Nanobody mutants against an HTH cro/C1-type domain-containing protein

Target, an HTH cro/C1-type domain-containing protein: MQSPLRILRKSQGMTLSCVAKGVDIDPGNLSRIERGQQIASLDIAERLVRFFSGKINELEILYPHRYSNCTGASTDIKPQE

Starting nanobody, numbered sequentially rather than by an antibody scheme: EVQLLESGGGEVQPGGSLRLSCAASGFTVSDDLMSWYRQAPGKQREWVSVITADGIIVYAESVKGRFTISRDNAKNTLYLQMSSLRAEDTAVYYCTSLLSDGRSKWSAVTYWGQGTLVTVKP

Here is the predicted structure of the unmutated complex.
């Protein structure tokens, strides 16, 4: 599954280590969150939203399965039609 | 209209320094995520550094300790101070911003400058 967070991070060409450092979490933790294998805490979700200047919201981070897009919408975060 | 105009690139010897500038118009640099990227000949474009609206700064490991990202809000300009330059730093450097494009409620788009060439000669 490619979550909106993973799509956004990859569209920016940023590593897991870059974003994890920017929000002060372990890169493995971030990897599981963006793959939908772990639910982010509310605090981590808020820090991720601030890191990306609100271009992703908490729901997209907390409930990635609602917003998954396997068609590769790079910098755009769209629900699949 | 959103524009990003890079300058300050050039030729420099190993160990030298350059400061890149990115003059922005159409948005405020302090309100959005701003980044520097680079693309060396024959390589994929790679992220170099980011500064968030909140002032959080992250560097790629390859440039940490040698490059400094900053902004001047009065001039609406992003900077990349590069020092201890090496041959592998030779690349076109791009300034970017992640903005809403205004065409769709689901759209954010990355705006890119035209790039400025940095060449580190032996």
């Amino acid at each position: 599954m490619q979550s909106p967070l993973r799509i956004l991070r990859k569209s920016q060409g940023m590593t897991l280590s870059c974003v994890a450092k920017g929000v002060d979490i372990d890169p493995g933790n971030l990897s599981r969150i963006e793959r939908g294998q772990q639910i982010a805490s509310l605090d981590i979700a808020e820090r991720l939203v601030r890191f990306f200047s609100g271009k992703i919201n908490e729901l997209e981070i907390l409930y990635p399965h609602r917003y998954s897009n396997c068609t590769g919408a790079s910098t755009d975060i769209k629900p699949q039609e | 209209e959103v524009q990003l105009l890079e300058s300050g690139g050039g030729e420099v010897q190993p160990g030298g320094s350059l400061r890149l500038s990115c003059a922005a118009s159409g948005f405020t640099v302090s309100d959005d995520l701003m980044s520097w990227y680079r693309q060396a000949p024959g390589k994929q474009r790679e992220w170099v550094s980011v500064i968030t609206a909140d002032g959080i700064i992250v560097y790629a490991e390859s440039v940490k300790g040698r490059f400094t990202i900053s902004r001047d809000n009065a001039k609406n300009t992003l900077y990349l101070q590069m020092s201890s330059l090496r041959a592998e730093d030779t690349a076109v450097y791009y300034c970017t911003s992640l903005l809403s494009d205004g065409r769709s409620k689901w759209s954010a788009v990355t705006y890119w400058g035209q790039g400025t060439l940095v060449t580190v000669k032996p």

All structures and outcomes described here were predicted by computation, and none was measured in an experiment.

1. Leu33Asp + Ala108Ser scored far below the starting design, which remained the current lead. In the binder's CDR1, Leu33 had rested against target Met14, Phe51 and Phe52, while Ala108 in CDR3 had lain against target Lys55. The mutant could not be placed reliably on the target. Burying a carboxylate in a hydrophobic patch was the likelier cause, although the two mutations were not separated.

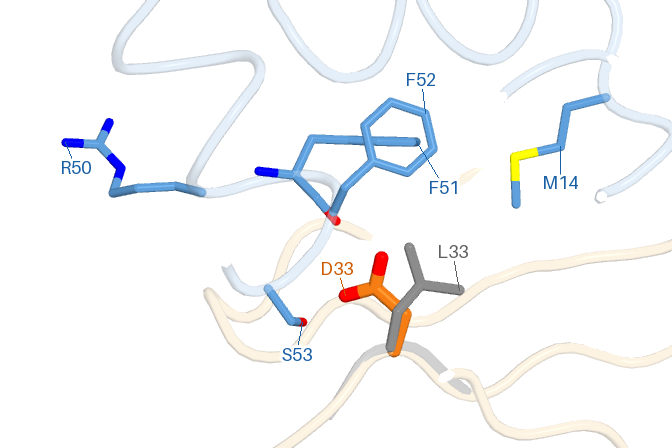
Leu33Asp laid onto the earlier pose near target Met14, Phe51 and Phe52, with the old side chain gray, the new one orange and target residues blue. Here and below, any dashes link polar atoms that lie close in one sampled model; the discussion ignores those that don't recur across predictions.

2. Thr52Glu was predicted to be strongly deleterious. Binder Thr52, in CDR2, had sat against the ring of target Phe51, and with glutamate there the modelled complex became uncertain. A longer, charged side chain probably could not fit beside this ring without giving up favorable contact with water.

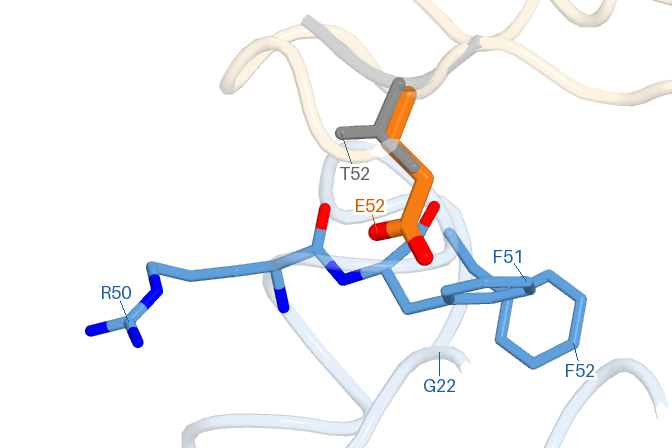
Thr52Glu laid onto the earlier pose, beside target Arg50, Phe51 and Phe52.

3. Asp32Ser + Thr110Ser scored level with the current lead and was not kept. Binder Ser32 lost the salt bridge to target Lys55 and only grazed target Ser53, and binder Leu33 lost contact with target Phe51. In CDR3, Ser110 preserved the hydrogen bond to target Gln12. A hydroxyl apparently sufficed at position 110, and the salt bridge seemed dispensable in this setting.

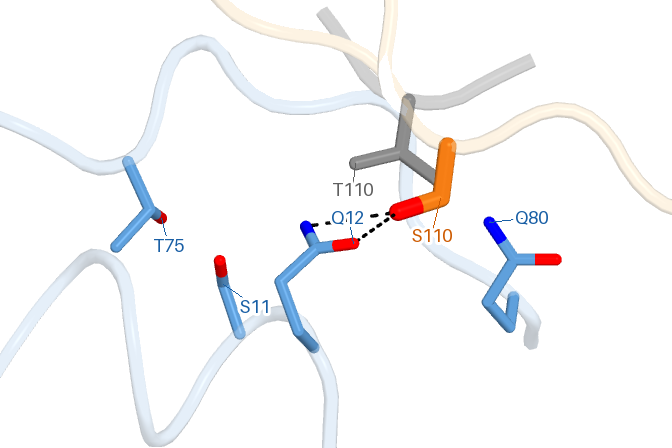
Thr110Ser with target Ser11, Gln12, Thr75 and Gln80.

4. With Val58Ala, computed binding went down. The CDR2 valine had leaned on Cys18 and Lys21 in a target helix, whereas alanine hardly reached Cys18. Binder Ala108 also lost its contact with target Lys55. Removing two methyl groups probably left the helix surface less well covered.

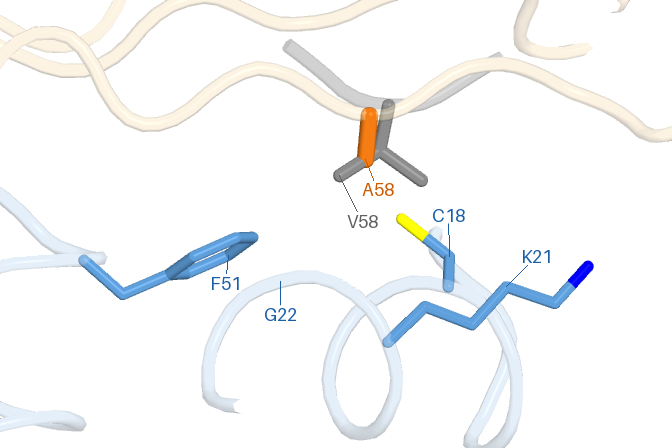
Val58Ala with target Cys18, Lys21, Gly22 and Phe51.

5. Asp32Glu + Trp106Gln outperformed the starting design in silico and became the current lead. Binder Glu32 retained the salt bridge to target Lys55. In CDR3, Trp106 had made no steady contact, but Gln106 settled against target Glu60, while binder Leu33 slipped off target Phe51. A smaller polar side chain may have suited the charged surface around Glu60, though the gain could not be assigned to either mutation alone.

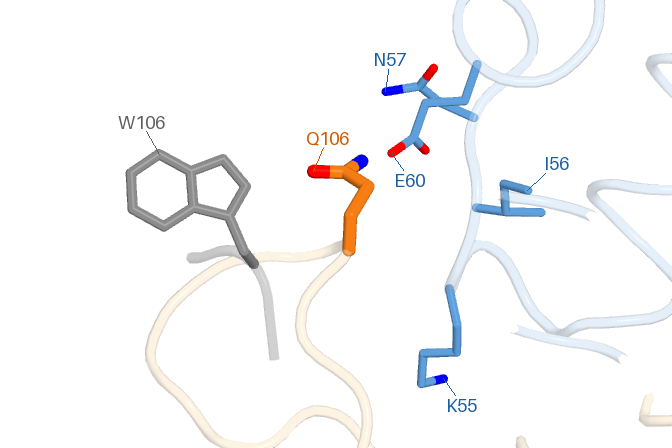
Trp106Gln near target Lys55, Asn57 and Glu60, with the old binder laid onto the new pose.

6. Glu32Arg + Leu98His was far inferior by the score, and no dependable binding arrangement emerged. Binder Glu32 had paired with target Lys55, and Leu98 in CDR3 had contacted target Leu8, Gln12 and Lys55. Arginine would have brought a like charge toward the lysine, and histidine would have put a polar ring in place of an aliphatic chain. Either could have disrupted the interface.

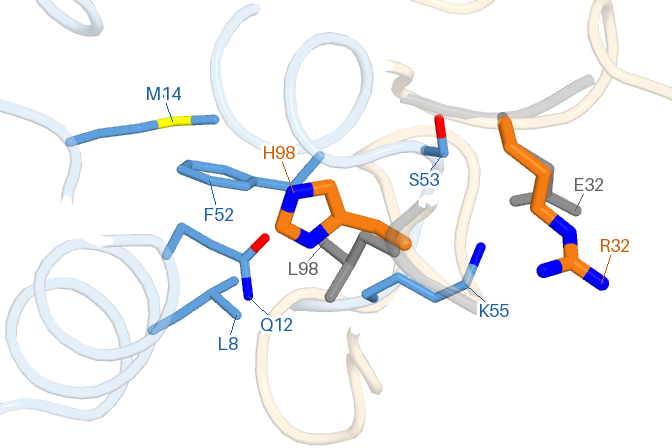
Glu32Arg + Leu98His laid onto the earlier pose, near target Leu8, Gln12 and Lys55.

7. Ala53Asp + Ile56Met scored far below the current lead. Locally, CDR2 looked sound: Asp53 gained a hydrogen bond to target Ser53, and Met56 still met target Gly22. However, binder Leu33 lost its backbone hydrogen bond to that same serine, and binder Leu98 lost contact with target Leu8. The new bond may have displaced the old one, but the contacts did not fully explain so large a drop.

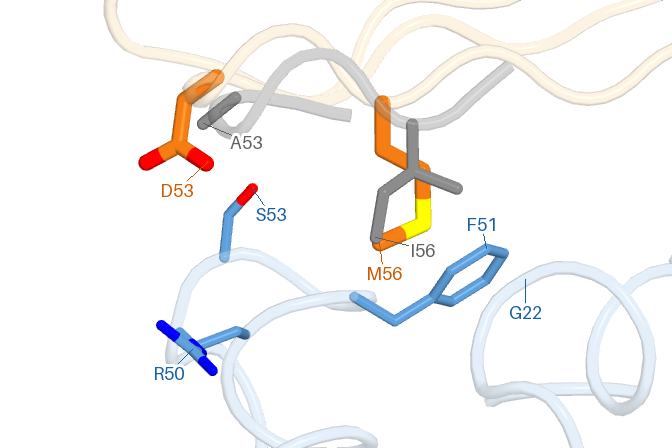
Ala53Asp + Ile56Met with target Gly22, Arg50, Phe51 and Ser53.

8. Leu33Phe was predicted to be beneficial and was carried forward. The leucine had contacted target Met14 and Phe52, with a backbone hydrogen bond to Ser53; the phenylalanine lay against target Gln12, Phe51 and Phe52. Binder Tyr37 and Ala53 gained hydrogen bonds to target Gln12 and Ser53, respectively, and binder Trp47 reached target Met14. A larger ring beside two aromatic residues plausibly filled the patch better, outweighing lost contacts with target Lys21 and Leu8.

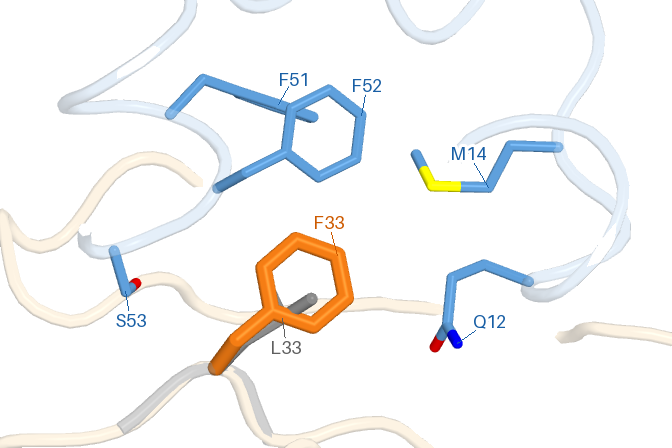
Leu33Phe near target Gln12, Phe51 and Phe52, with the old binder laid onto the new pose.

9. Leu98Gln + Ser100Asn sent computed binding sharply down and left the binder's placement uncertain. In CDR3, Leu98 had pressed against target Gln12 and Lys55, while Ser100 had only brushed Lys55. As in mutant 6, a polar replacement for Leu98 accompanied a large loss. This suggested a need for nonpolar bulk there, although neither mutant isolated that position.

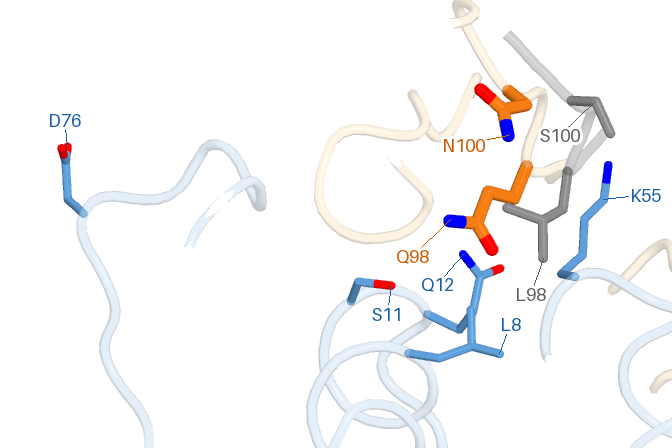
Leu98Gln + Ser100Asn with target Leu8, Gln12 and Lys55.

10. Val109His was predicted to be neutral, and the current lead stood. Both side chains at this CDR3 position made only glancing contact with Asp76 in a target loop. The position probably lay too far toward the rim of the interface for this change to matter.

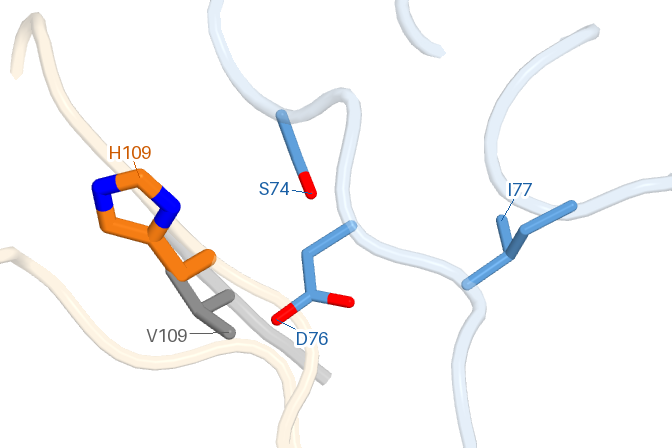
Val109His with target Ser74, Asp76 and Ile77.

11. Val58Thr + Ser100Tyr underperformed the current lead in silico. Binder Thr58 kept valine's contact with target Cys18 but lost Phe51, while binder Tyr100 hydrogen-bonded to the backbone of target Gly54 and lay along Lys55. The binder shifted, gaining contacts with target Met14 and Ser53 but drawing its Leu98 away from target Gln12. A hydroxyl in place of a methyl at position 58 may have been costly, as may the shift itself.

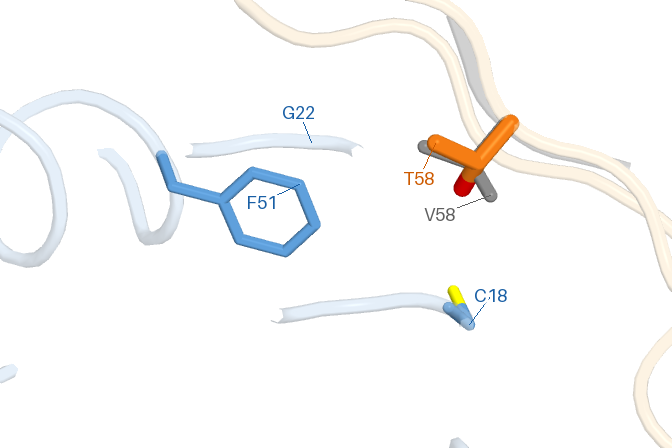
Val58Thr with target Cys18, Gly22 and Phe51.

12. Asp54Lys scored far below the current lead. The CDR2 aspartate had formed a salt bridge with target Arg50. Lysine still lay against the arginine but could not pair with it, and binder Tyr37 lost a hydrogen bond to target Gln12. The charge reversal most likely turned an attraction into a repulsion.

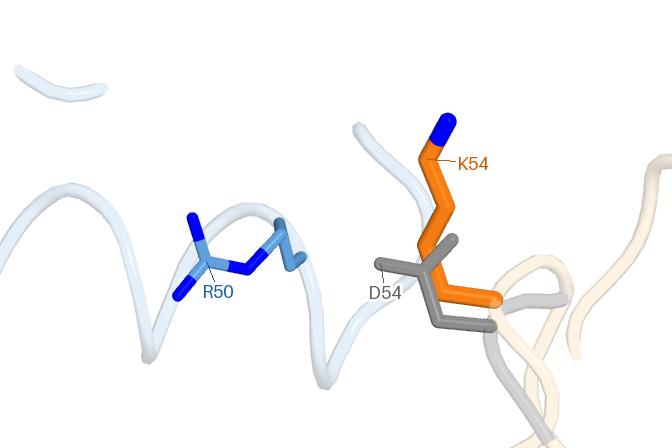
Asp54Lys beside target Arg50.

13. For Ile56Tyr, computed binding went down steeply. Binder Ile56 had fitted against target Gly22 and Phe51, whereas tyrosine only skimmed Gly22. The binder moved, and a new hydrogen bond from its Ser100 to target Lys55 did not compensate. Glycine lets a neighbor approach a helix closely, and the long, rigid tyrosine probably did not fit the space that isoleucine had occupied.

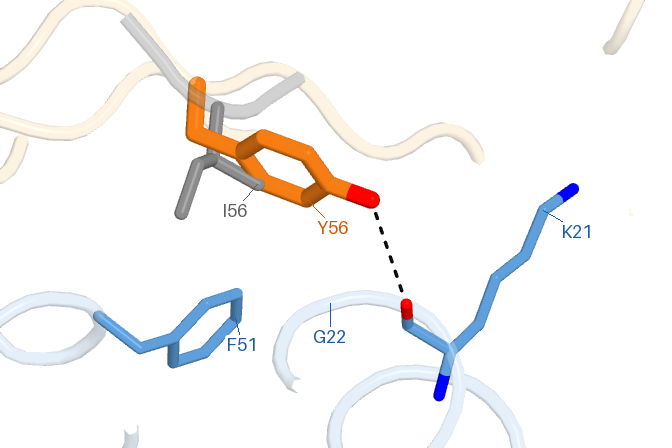
Ile56Tyr with target Lys21, Gly22 and Phe51.

14. Ser100Gln + Gln106Leu was about equal by the score and was not adopted. Binder Gln100 made only faint contact with target Gly54 and Lys55. Binder Gln106 had by now been only loosely associated with that loop and target Glu60, and leucine made no lasting contact. Neither position appeared to contribute much in this pose, which was further reason not to credit Gln106 alone for mutant 5.

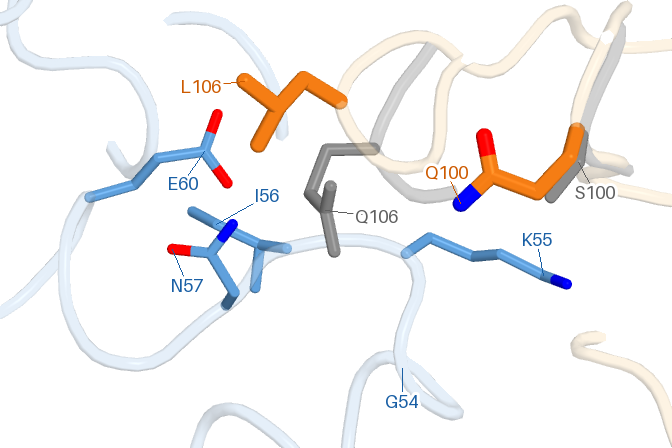
Ser100Gln + Gln106Leu with target Gly54, Lys55 and Glu60.

15. Ile56Thr + Thr110Pro was predicted to be highly deleterious. Binder Thr56 held on to target Phe51 but lost Gly22, and binder Pro110 gave up the hydrogen bond to target Gln12. The pose shifted, bringing binder Phe33 onto target Met14. Threonine offers less nonpolar surface than isoleucine, and proline has neither a hydroxyl nor a backbone NH, so both mutations may have contributed.

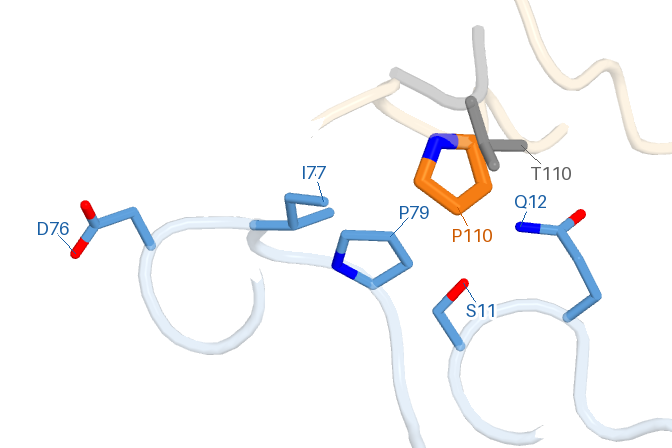
Thr110Pro with target Ser11, Gln12 and Ile77.

16. Phe33Leu + Thr52Asn was inferior to the current lead by the score. Binder Leu33 regained its backbone hydrogen bond to target Ser53 but lacked the ring's contacts with target Gln12 and Phe51, and binder Tyr37 lost a hydrogen bond to Gln12. Binder Asn52 stayed against target Phe51 and hydrogen-bonded to the backbone of Arg50 and Phe51. Undoing mutant 8 could have accounted for the decline, so the effect of asparagine remained unresolved.

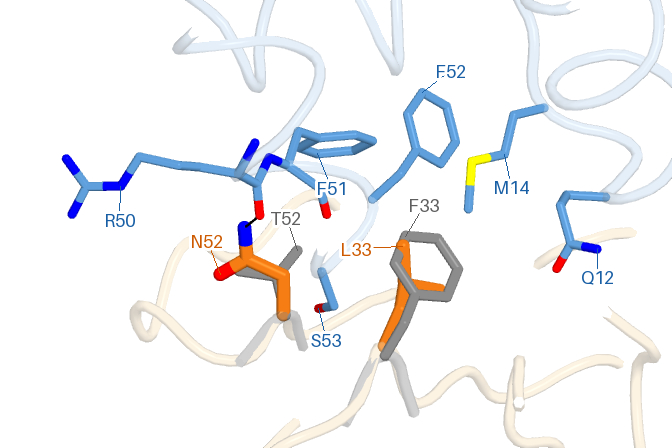
Phe33Leu + Thr52Asn with target Gln12, Arg50, Phe51 and Phe52.

17. Asp54Tyr + Lys105Ile scored above the current lead and replaced it. Binder Tyr54 lay against target Arg50 in place of the salt bridge. In CDR3, Lys105 had scarcely reached target Gly54, but in a shifted pose Ile105 nestled among target Pro4, Ile7, Leu8, Glu60, Cys70 and Ala73. Its backbone hydrogen-bonded to target Glu60 and the backbone of Lys55. Binder Arg103 and Ser104 gained hydrogen bonds to target Asn57 and Glu60, respectively, while binder Ala108 left Lys55. Filling a largely hydrophobic pocket plausibly anchored the loop, although neither mutation was tested alone.

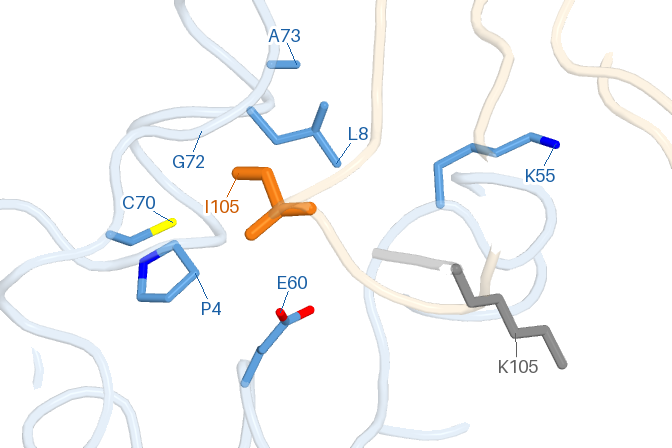
Lys105Ile among target Pro4, Leu8, Glu60, Cys70 and Ala73, with the old binder laid onto the new pose.

18. Val58Gln + Arg103Leu underperformed in silico and was not kept. Binder Gln58 retained contact with target Cys18 and Phe51 and added Gly22. Binder Leu103 kept the backbone hydrogen bond to target Asn57 and met Gly54, but lost arginine's salt bridge to target Glu58. The missing ion pair, or an amide on a mostly nonpolar surface, may have outweighed the added contacts.

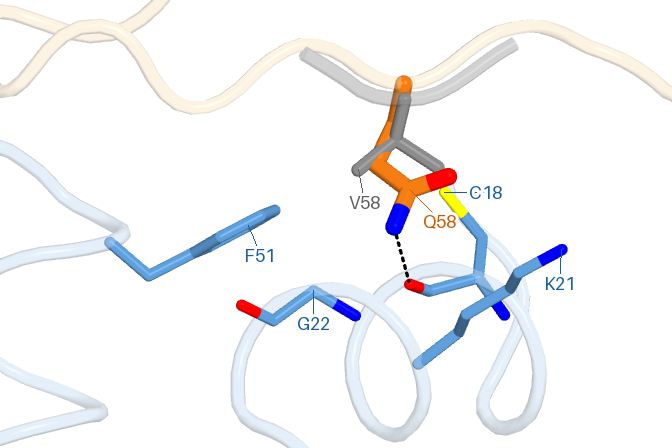
Val58Gln with target Cys18, Lys21, Gly22 and Phe51.

The best design overall was mutant 17, which differed from the start by Asp32Glu + Leu33Phe + Asp54Tyr + Lys105Ile + Trp106Gln. It scored far above the starting design, and its interface was predicted with confidence.

Final nanobody: EVQLLESGGGEVQPGGSLRLSCAASGFTVSDEFMSWYRQAPGKQREWVSVITAYGIIVYAESVKGRFTISRDNAKNTLYLQMSSLRAEDTAVYYCTSLLSDGRSIQSAVTYWGQGTLVTVKP

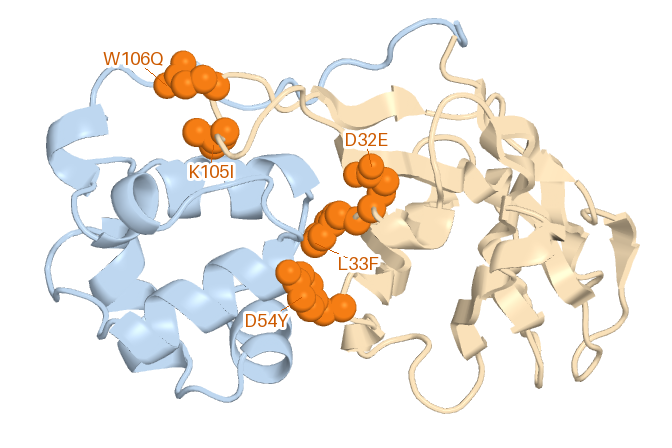
The whole final complex, with the target pale blue, the binder pale orange and the side chains that differ from the start as orange spheres.

Against this target, the predictions favored a binder with closely fitted nonpolar side chains around target Phe51 and Phe52. Phenylalanine was preferred at binder position 33, supported by compact, beta-branched Thr52, Ile56 and Val58, the last two also covering the target helix at Gly22 and Cys18. The binder's framework residues Tyr37 and Trp47 contacted target Gln12 and Met14, respectively, but were never varied.

In CDR3, the predictions favored leucine at 98, a hydroxyl at 110 for target Gln12, arginine at 103 for target Glu58, and isoleucine at 105 for the pocket by target Pro4, Ile7 and Leu8. These preferences were less certain because they came from paired mutations. Binder positions 32, 100, 106 and 109 tolerated some variation, and position 54 accepted aspartate or, alongside Ile105, tyrosine.

The predictions disfavored a positive charge facing target Arg50, glutamate at binder position 52, a bulky ring at 56 and a shortened side chain at 58. Paired mutations also cast doubt on an acid at 33, polar residues at 58 or 98, and proline at 110. New hydrogen bonds did not rescue mutants that gave up well-fitted nonpolar contacts.